# Designing a minibinder against cytochrome c

The target is cytochrome c from Neisseriaceae.

Target sequence: MLQQTINNKIKGHTMKKHFLTTLCFCLIAGLAHADAGDIKARQQYMKEWRGLNKKMGDILKKHNTASFPTDSFAALAAQLNETANEPWQHYNAGSDGAGSDASADVWRKPQEFQAAIKRFNAAASALDQAAKSGNYDAVKTAFDKVGQSCKACHQSFKQ

Starting binder sequence: SEEKAERLRSLLASAREQAEKPEFDGEVMKELVGEVVALSDEPDEEEQAIASEVRKAIRKTLRSGLEAGVDEEEVDALLDELI

Predicted starting complex, target first:
Amino acid sequence: MLQQTINNKIKGHTMKKHFLTTLCFCLIAGLAHADAGDIKARQQYMKEWRGLNKKMGDILKKHNTASFPTDSFAALAAQLNETANEPWQHYNAGSDGAGSDASADVWRKPQEFQAAIKRFNAAASALDQAAKSGNYDAVKTAFDKVGQSCKACHQSFKQ
Amino acid sequence: SEEKAERLRSLLASAREQAEKPEFDGEVMKELVGEVVALSDEPDEEEQAIASEVRKAIRKTLRSGLEAGVDEEEVDALLDELI
């Protein structure tokens, strides 16, 4: 509609300039919309993970080797592992605006950010494997490593 | 909501005031963390922006507390809640 109105008015070079101006406006609006959407999406994953980690921690605190509810714990660990890669697609360069908790180092130190992600992914995968084994002590160790990976990443990349 | 945004602005002022104090007050920091978490449930864009500024001020204070010798376990518990 707006694109069509501009196209109807313009032929040749002038049409390209108006189309480009309209395209730039749409891109700016799209980036602003994507910025807010990216921030919300990655924070929603973090909220989900906080809930999963609380439930798993409560189970481990409440139980022992003999009473450990292997199947229900394994479901929680699987949900963490299955979503472990989802937030990172939402760290686009334009998503550093108002509302973001991400420090500039996410984008200034991309190799270090990727290393933190790999550490978290490895910890989440190890917890998933330990949970499937049903070994309470192995699960406790793996869950502690997940917590350590979360803390280290947040210390370096949350402002 | 306007009410939530106003409450978050008040909380931001309180969080920034704590960051300027020379000593760490663990009970005040616990209250600030609890309040920002409660007010961050399903925020609109304005609320999200203010809440992010509140969390930033709180993290700065908590990290300064670690450098000043405040109990690491206490600081870590508050940072974990602030996710």
């Amino acid at each position: 509609m707006l694109q069509q109105t501009i196209n109807n008015k313009i032929k040749g070079h002038t049409m390209k300039k108006h189309f480009l101006t309209t395209l730039c406006f749409c891109l700016i609006a799209g980036l602003a919309h994507a910025d807010a959407g990216d921030i919300k999406a990655r924070q929603q994953y973090m909220k989900e993970w906080r809930g999963l980690n609380k439930k798993m921690g409560d189970i481990l605190k409440k139980h022992n080797t003999a009473s450990f509810p292997t199947d229900s714990f394994a479901a929680l660990a699987a949900q963490l592992n299955e979503t472990a890669n989802e937030p990172w697609q939402h760290y686009n360069a334009g998503s550093d605006g108002a509302g973001s908790d991400a420090s500039a180092d996410v984008w200034r130190k991309p190799q270090e950010f990727q290393a933190a992600i790999k550490r978290f992914n490895a910890a989440a995968s190890a917890l998933d494997q330990a949970a499937k084994s049903g070994n309470y002590d192995a699960v406790k160790t793996a869950f502690d490593k997940v917590g350590q990976s979360c803390k280290a990443c947040h210390q370096s990349f949350k402002q | 909501s306007e009410e939530k945004a106003e409450r978050l602005r008040s909380l931001l002022a309180s969080a920034r005031e704590q960051a300027e104090k020379p000593e760490f007050d663990g009970e005040v920091m616990k209250e600030l963390v609890g309040e920002v978490v409660a007010l961050s449930d399903e925020p609109d864009e304005e609320e999200q922006a203010i809440a992010s500024e509140v969390r930033k001020a709180i993290r700065k204070t908590l990290r300064s507390g670690l450098e000043a010798g405040v109990d690491e376990e206490e600081v870590d518990a508050l940072l974990d809640e602030l996710i």

All structures and outcomes here are computed predictions, not laboratory measurements.

## Arg63 to Ile and Asp76 to Glu

What happens when the binder takes Arg63 to Ile and Asp76 to Glu? The modelled interface deteriorates sharply, leaving no reliable placement. Originally, Arg63 hydrogen-bonds to the backbone of target His154 and Lys158, and Asp76 forms a salt bridge with target Lys151. Glutamate keeps its charge whereas isoleucine's side chain cannot hydrogen-bond, making position 63 the likelier, though unproven, cause.

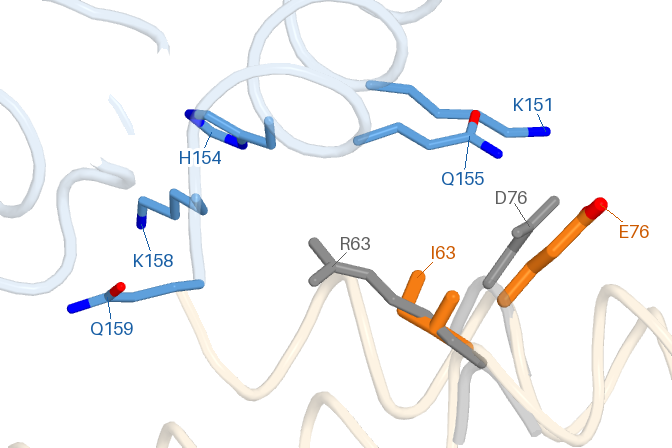
Arg63 to Ile and Asp76 to Glu, overlaid on the earlier pose near Lys151, His154 and Lys158, with old side chains gray, new ones orange and target residues blue. Here and below, any dashes link polar atoms that lie close in one sampled model; the text follows the consensus of the predictions, so the two can differ.

## Ala49 to Gln and Ile83 to Gly

How does the binder fare with Ala49 to Gln and Ile83 to Gly? This candidate is far inferior by the score, and its position is uncertain. Ala49 ordinarily rests against target Ala98, and the terminal Ile83 against target Met46 and Arg50. Glutamine may crowd the first site, while glycine offers the second no side chain.

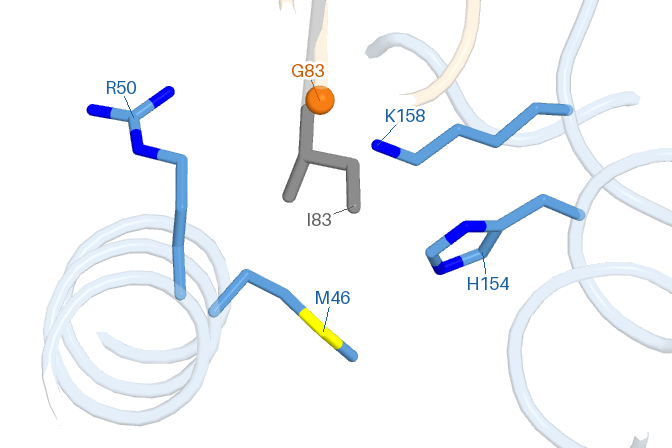
Ile83 to Gly, overlaid near target Met46 and Arg50.

## Glu45 to Asp and Arg59 to Asn

What follows from Glu45 to Asp and Arg59 to Asn in the binder's third helix? The modelled interface deteriorates greatly, with no dependable arrangement. Glu45 touches target Ala36, while Arg59 pairs with target Asp101, lies against Lys158 despite their like charges, and hydrogen-bonds to the Gln159 backbone. Short, neutral asparagine probably cannot do all this, although the mutations are not separated.

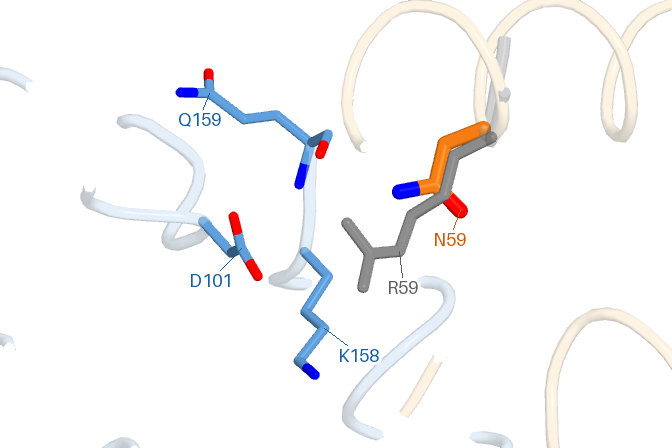
Arg59 to Asn, overlaid near target Asp101, Lys158 and Gln159.

## Gln48 to His and Lys56 to His

What do Gln48 to His and Lys56 to His do on that helix? By the score, the result is much inferior, and no convincing complex emerges. Gln48 normally contacts target Ile39 and Gly99 and hydrogen-bonds to Gln43, while Lys56 lies along target Gln159. Histidine rings may fit poorly where flexible chains sit.

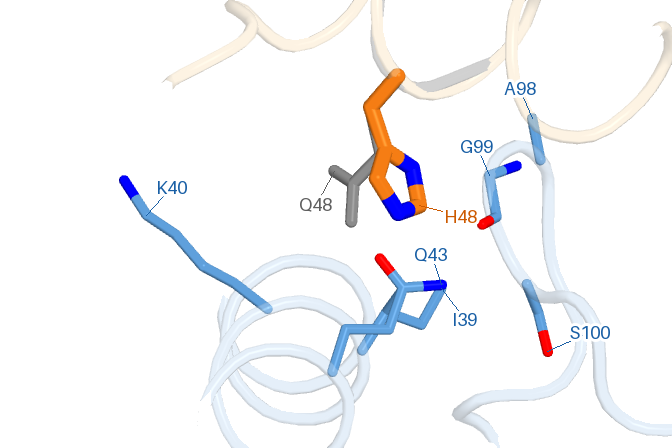
Gln48 to His, overlaid near target Ile39, Gln43 and Gly99.

## Gln48 to Ser and Ile83 to Asp

How do the binder mutations Gln48 to Ser and Ile83 to Asp compare? The modelled interface deteriorates severely, and the binder finds no clear seat. Serine may be too short to reach target Ile39, and aspartate puts charge where isoleucine meets target Met46. Either could be responsible.

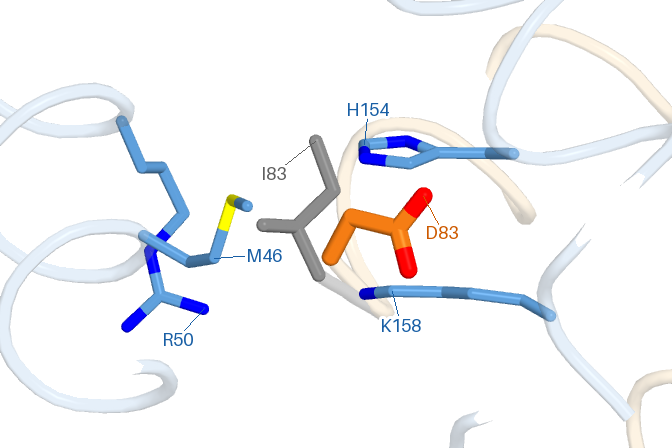
Ile83 to Asp, overlaid near target Met46 and Arg50.

## Glu42 to Asp and Gln48 to Met

What comes of Glu42 to Asp in a binder loop, with Gln48 to Met? The modelled interface improves, and this becomes the best design so far. Glu42 has no consistent partner, but Asp42 forms a salt bridge with target Lys40, which also gains a hydrogen bond from the backbone of binder Pro43. Met48 gives up target Gln43 and Gly99 to lie against Ile39 and Lys40, whose hydrocarbon portions plausibly suit it. Both mutations are carried forward, and neither can be credited alone.

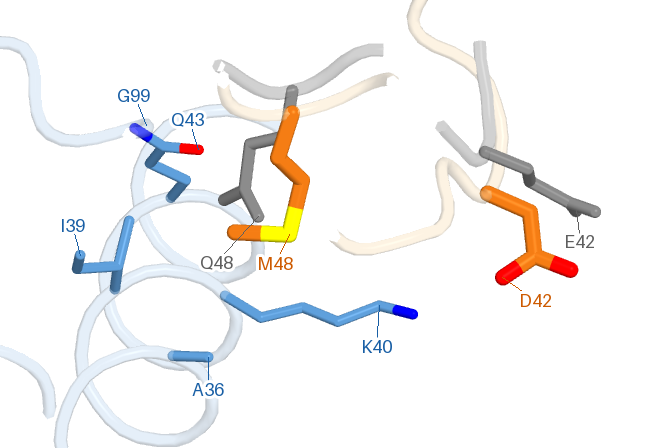
Gln48 to Met and Glu42 to Asp, beside target Ile39, Lys40 and Gln43.

## Lys56 to His and Arg59 to Tyr

How does this updated binder respond to Lys56 to His and Arg59 to Tyr? It becomes far inferior by the score, without a trustworthy placement. In the best design so far, Lys56 hydrogen-bonds to the backbone of target Ser100, and Arg59 pairs with Asp101. Replacing both long cations with rings probably disrupts the hold on that target loop.

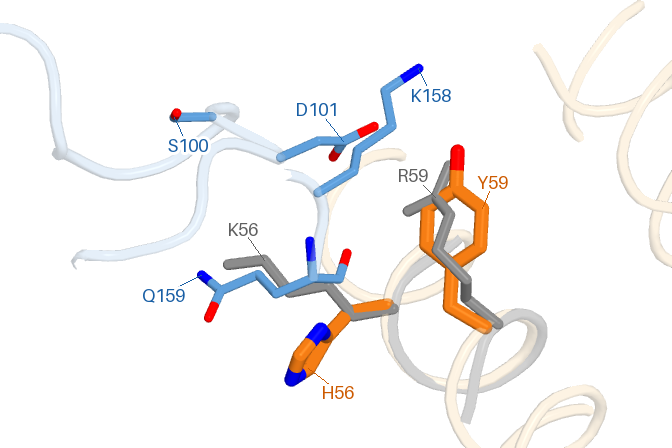
Arg59 to Tyr and Lys56 to His, overlaid near target Ser100 and Asp101.

## Glu45 to Lys and Glu72 to Tyr

What is the effect of Glu45 to Lys and, in the binder's fourth helix, Glu72 to Tyr? The candidate is inferior by the score. Lys45 loses the contact with target Ala36, and Tyr72 only grazes target Lys151, where glutamate makes a salt bridge. Removing acids near a lysine-rich surface plausibly weakens the predicted attraction.

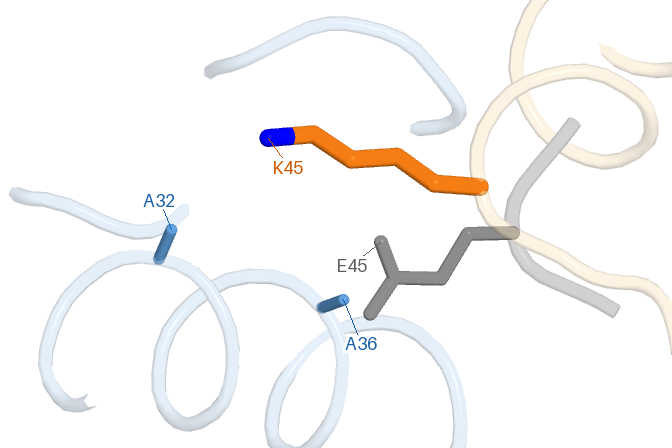
Glu45 to Lys, beside target Ala32 and Ala36.

## Arg59 to Ile and Ile83 to Arg

Where do Arg59 to Ile and Ile83 to Arg leave the binder? Its modelled interface deteriorates drastically, and its orientation is unresolved. Isoleucine cannot replace the salt bridge to target Asp101. Arginine at 83, meanwhile, may be repelled by target Arg50 and Lys158, which Ile83 contacts through its side chain and backbone respectively.

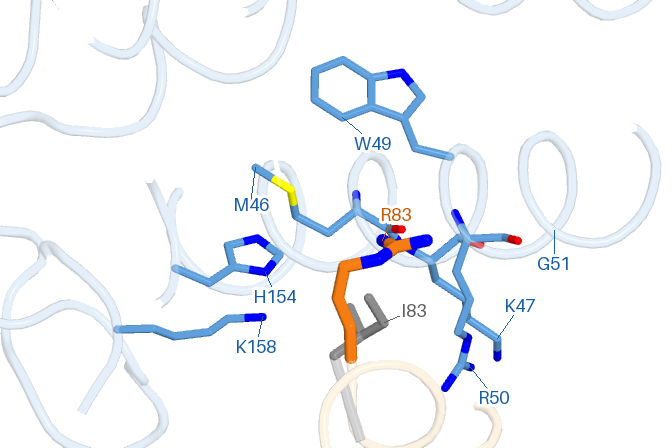
Ile83 to Arg, overlaid near target Met46, Arg50 and Lys158.

## Glu45 to Leu and Lys56 to Leu

What if the binder carries Glu45 to Leu and Lys56 to Leu? The score marks it as greatly inferior, and no credible complex is predicted. Leucine might still touch target Ala36 or Gln159, but its side chain cannot hydrogen-bond to Ser100 as lysine does, which may contribute.

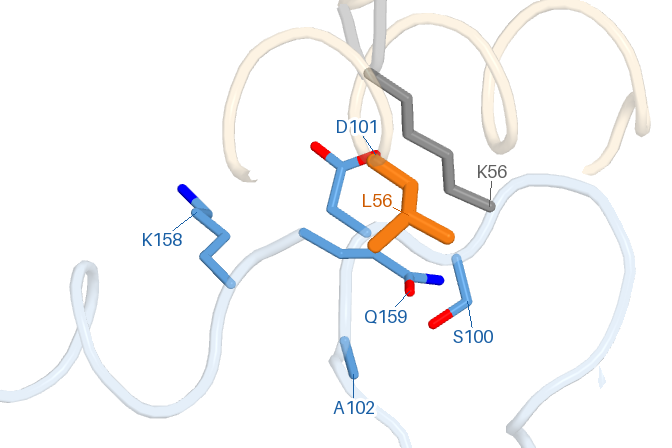
Lys56 to Leu, overlaid near target Ser100 and Gln159.

## Glu72 to Asp and Ile83 to Glu

How does the binder take Glu72 to Asp and Ile83 to Glu? The modelled interface deteriorates steeply, leaving the placement in doubt. Shorter aspartate may struggle to reach target Lys151. Glutamate could in principle pair with target Arg50, but it sacrifices the nonpolar surface that meets Met46.

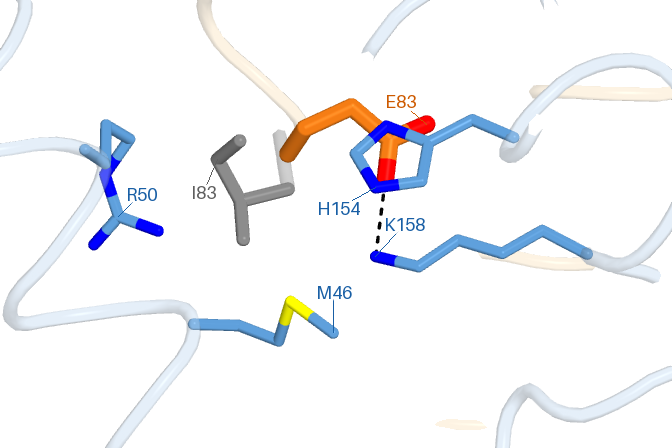
Ile83 to Glu, beside target Met46 and Arg50.

## Asp80 to Met and Ile83 to Val

What results from Asp80 to Met and Ile83 to Val at the binder's end? This candidate is superior by the score, and both mutations join the best design so far. Asp80 merely brushes target Arg50, whereas Met80 settles against Cys150. Val83 keeps the contacts with target Met46 and Arg50 and the backbone hydrogen bond to Lys158, and adds contact with His154. The pair seems to supply a better-fitting nonpolar patch.

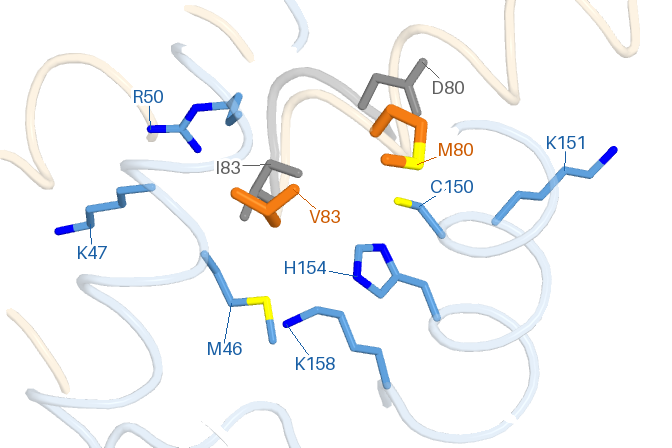
Ile83 to Val and Asp80 to Met, beside target Met46, Arg50, Cys150 and His154.

## Ser52 to His and Arg59 to Tyr

What do Ser52 to His and Arg59 to Tyr make of that binder? The modelled interface deteriorates heavily, with no settled position. Little Ser52 nestles against target Gly99 and hydrogen-bonds to Asp101 and the Ser100 backbone. Histidine may be too bulky there, and tyrosine removes the positive charge facing Asp101.

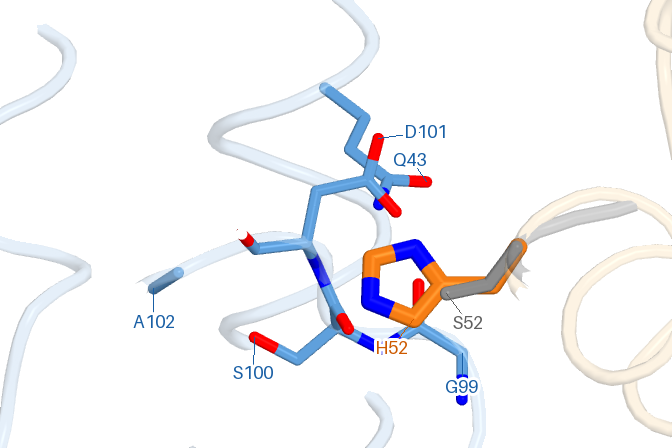
Ser52 to His, overlaid near target Gly99, Ser100 and Asp101.

## Asp42 to Glu and Arg59 to Asn

What about the binder mutations Asp42 to Glu and Arg59 to Asn? The candidate is far inferior by the score and cannot be placed reliably. In the best design so far, Asp42 only skims target Lys40 and Lys47, so restoring glutamate seems minor. Losing Arg59's links to target Asp101 and Gln159 is the likelier explanation.

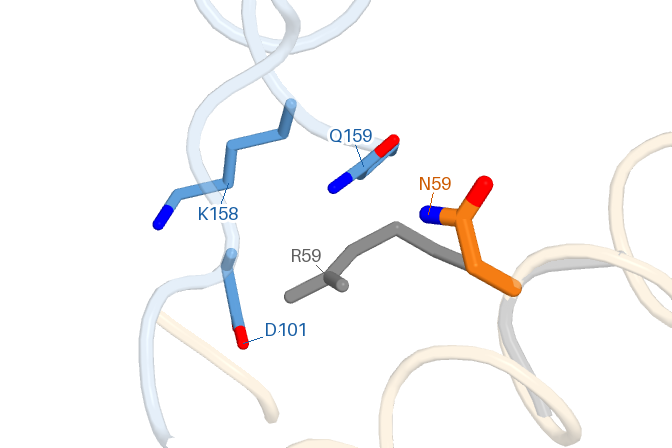
Arg59 to Asn, overlaid near target Asp101, Lys158 and Gln159.

## Lys56 to Thr and Arg59 to Asp

How do Lys56 to Thr and Arg59 to Asp affect the binder? The modelled interface deteriorates profoundly, and no firm arrangement remains. Threonine probably falls short of target Ser100. Aspartate might welcome target Lys158, but would face a like charge in Asp101.

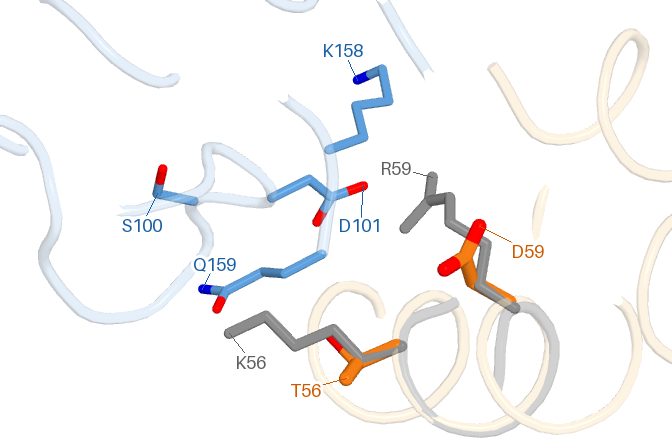
Arg59 to Asp and Lys56 to Thr, overlaid near target Ser100, Asp101 and Lys158.

## The resulting design

The best design overall combines Glu42 to Asp, Gln48 to Met, Asp80 to Met and Ile83 to Val. It is far superior to the start by the score, and its interface is predicted with confidence.

Final binder sequence: SEEKAERLRSLLASAREQAEKPEFDGEVMKELVGEVVALSDDPDEEEMAIASEVRKAIRKTLRSGLEAGVDEEEVDALLMELV

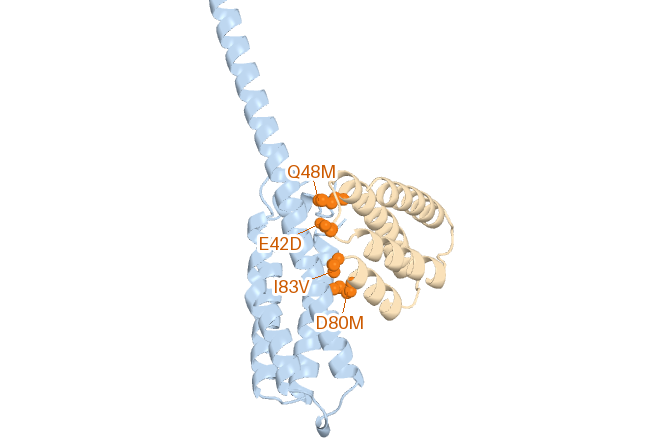
The final complex, with the target pale blue, the binder pale orange and the changed side chains as orange spheres.

## What this target wants

The predictions favor a small, hydrogen-bonding serine at binder position 52 and long cations at 55, 56 and 59 against the target's Gly99 to Asp101 loop. They also favor Arg63 toward the backbone of target His154 and Lys158, and acids at 72 and 76 facing Lys151. Nonpolar side chains fit elsewhere: Met48 against target Ile39 and Lys40, Met80 against Cys150, and Val83 against Met46, Arg50 and His154.

Candidates that replace Lys56 or Arg59, or put glycine or a charged side chain at 83, all fare far worse in the models. Because mutations always come in pairs, these are patterns to avoid rather than proven individual effects.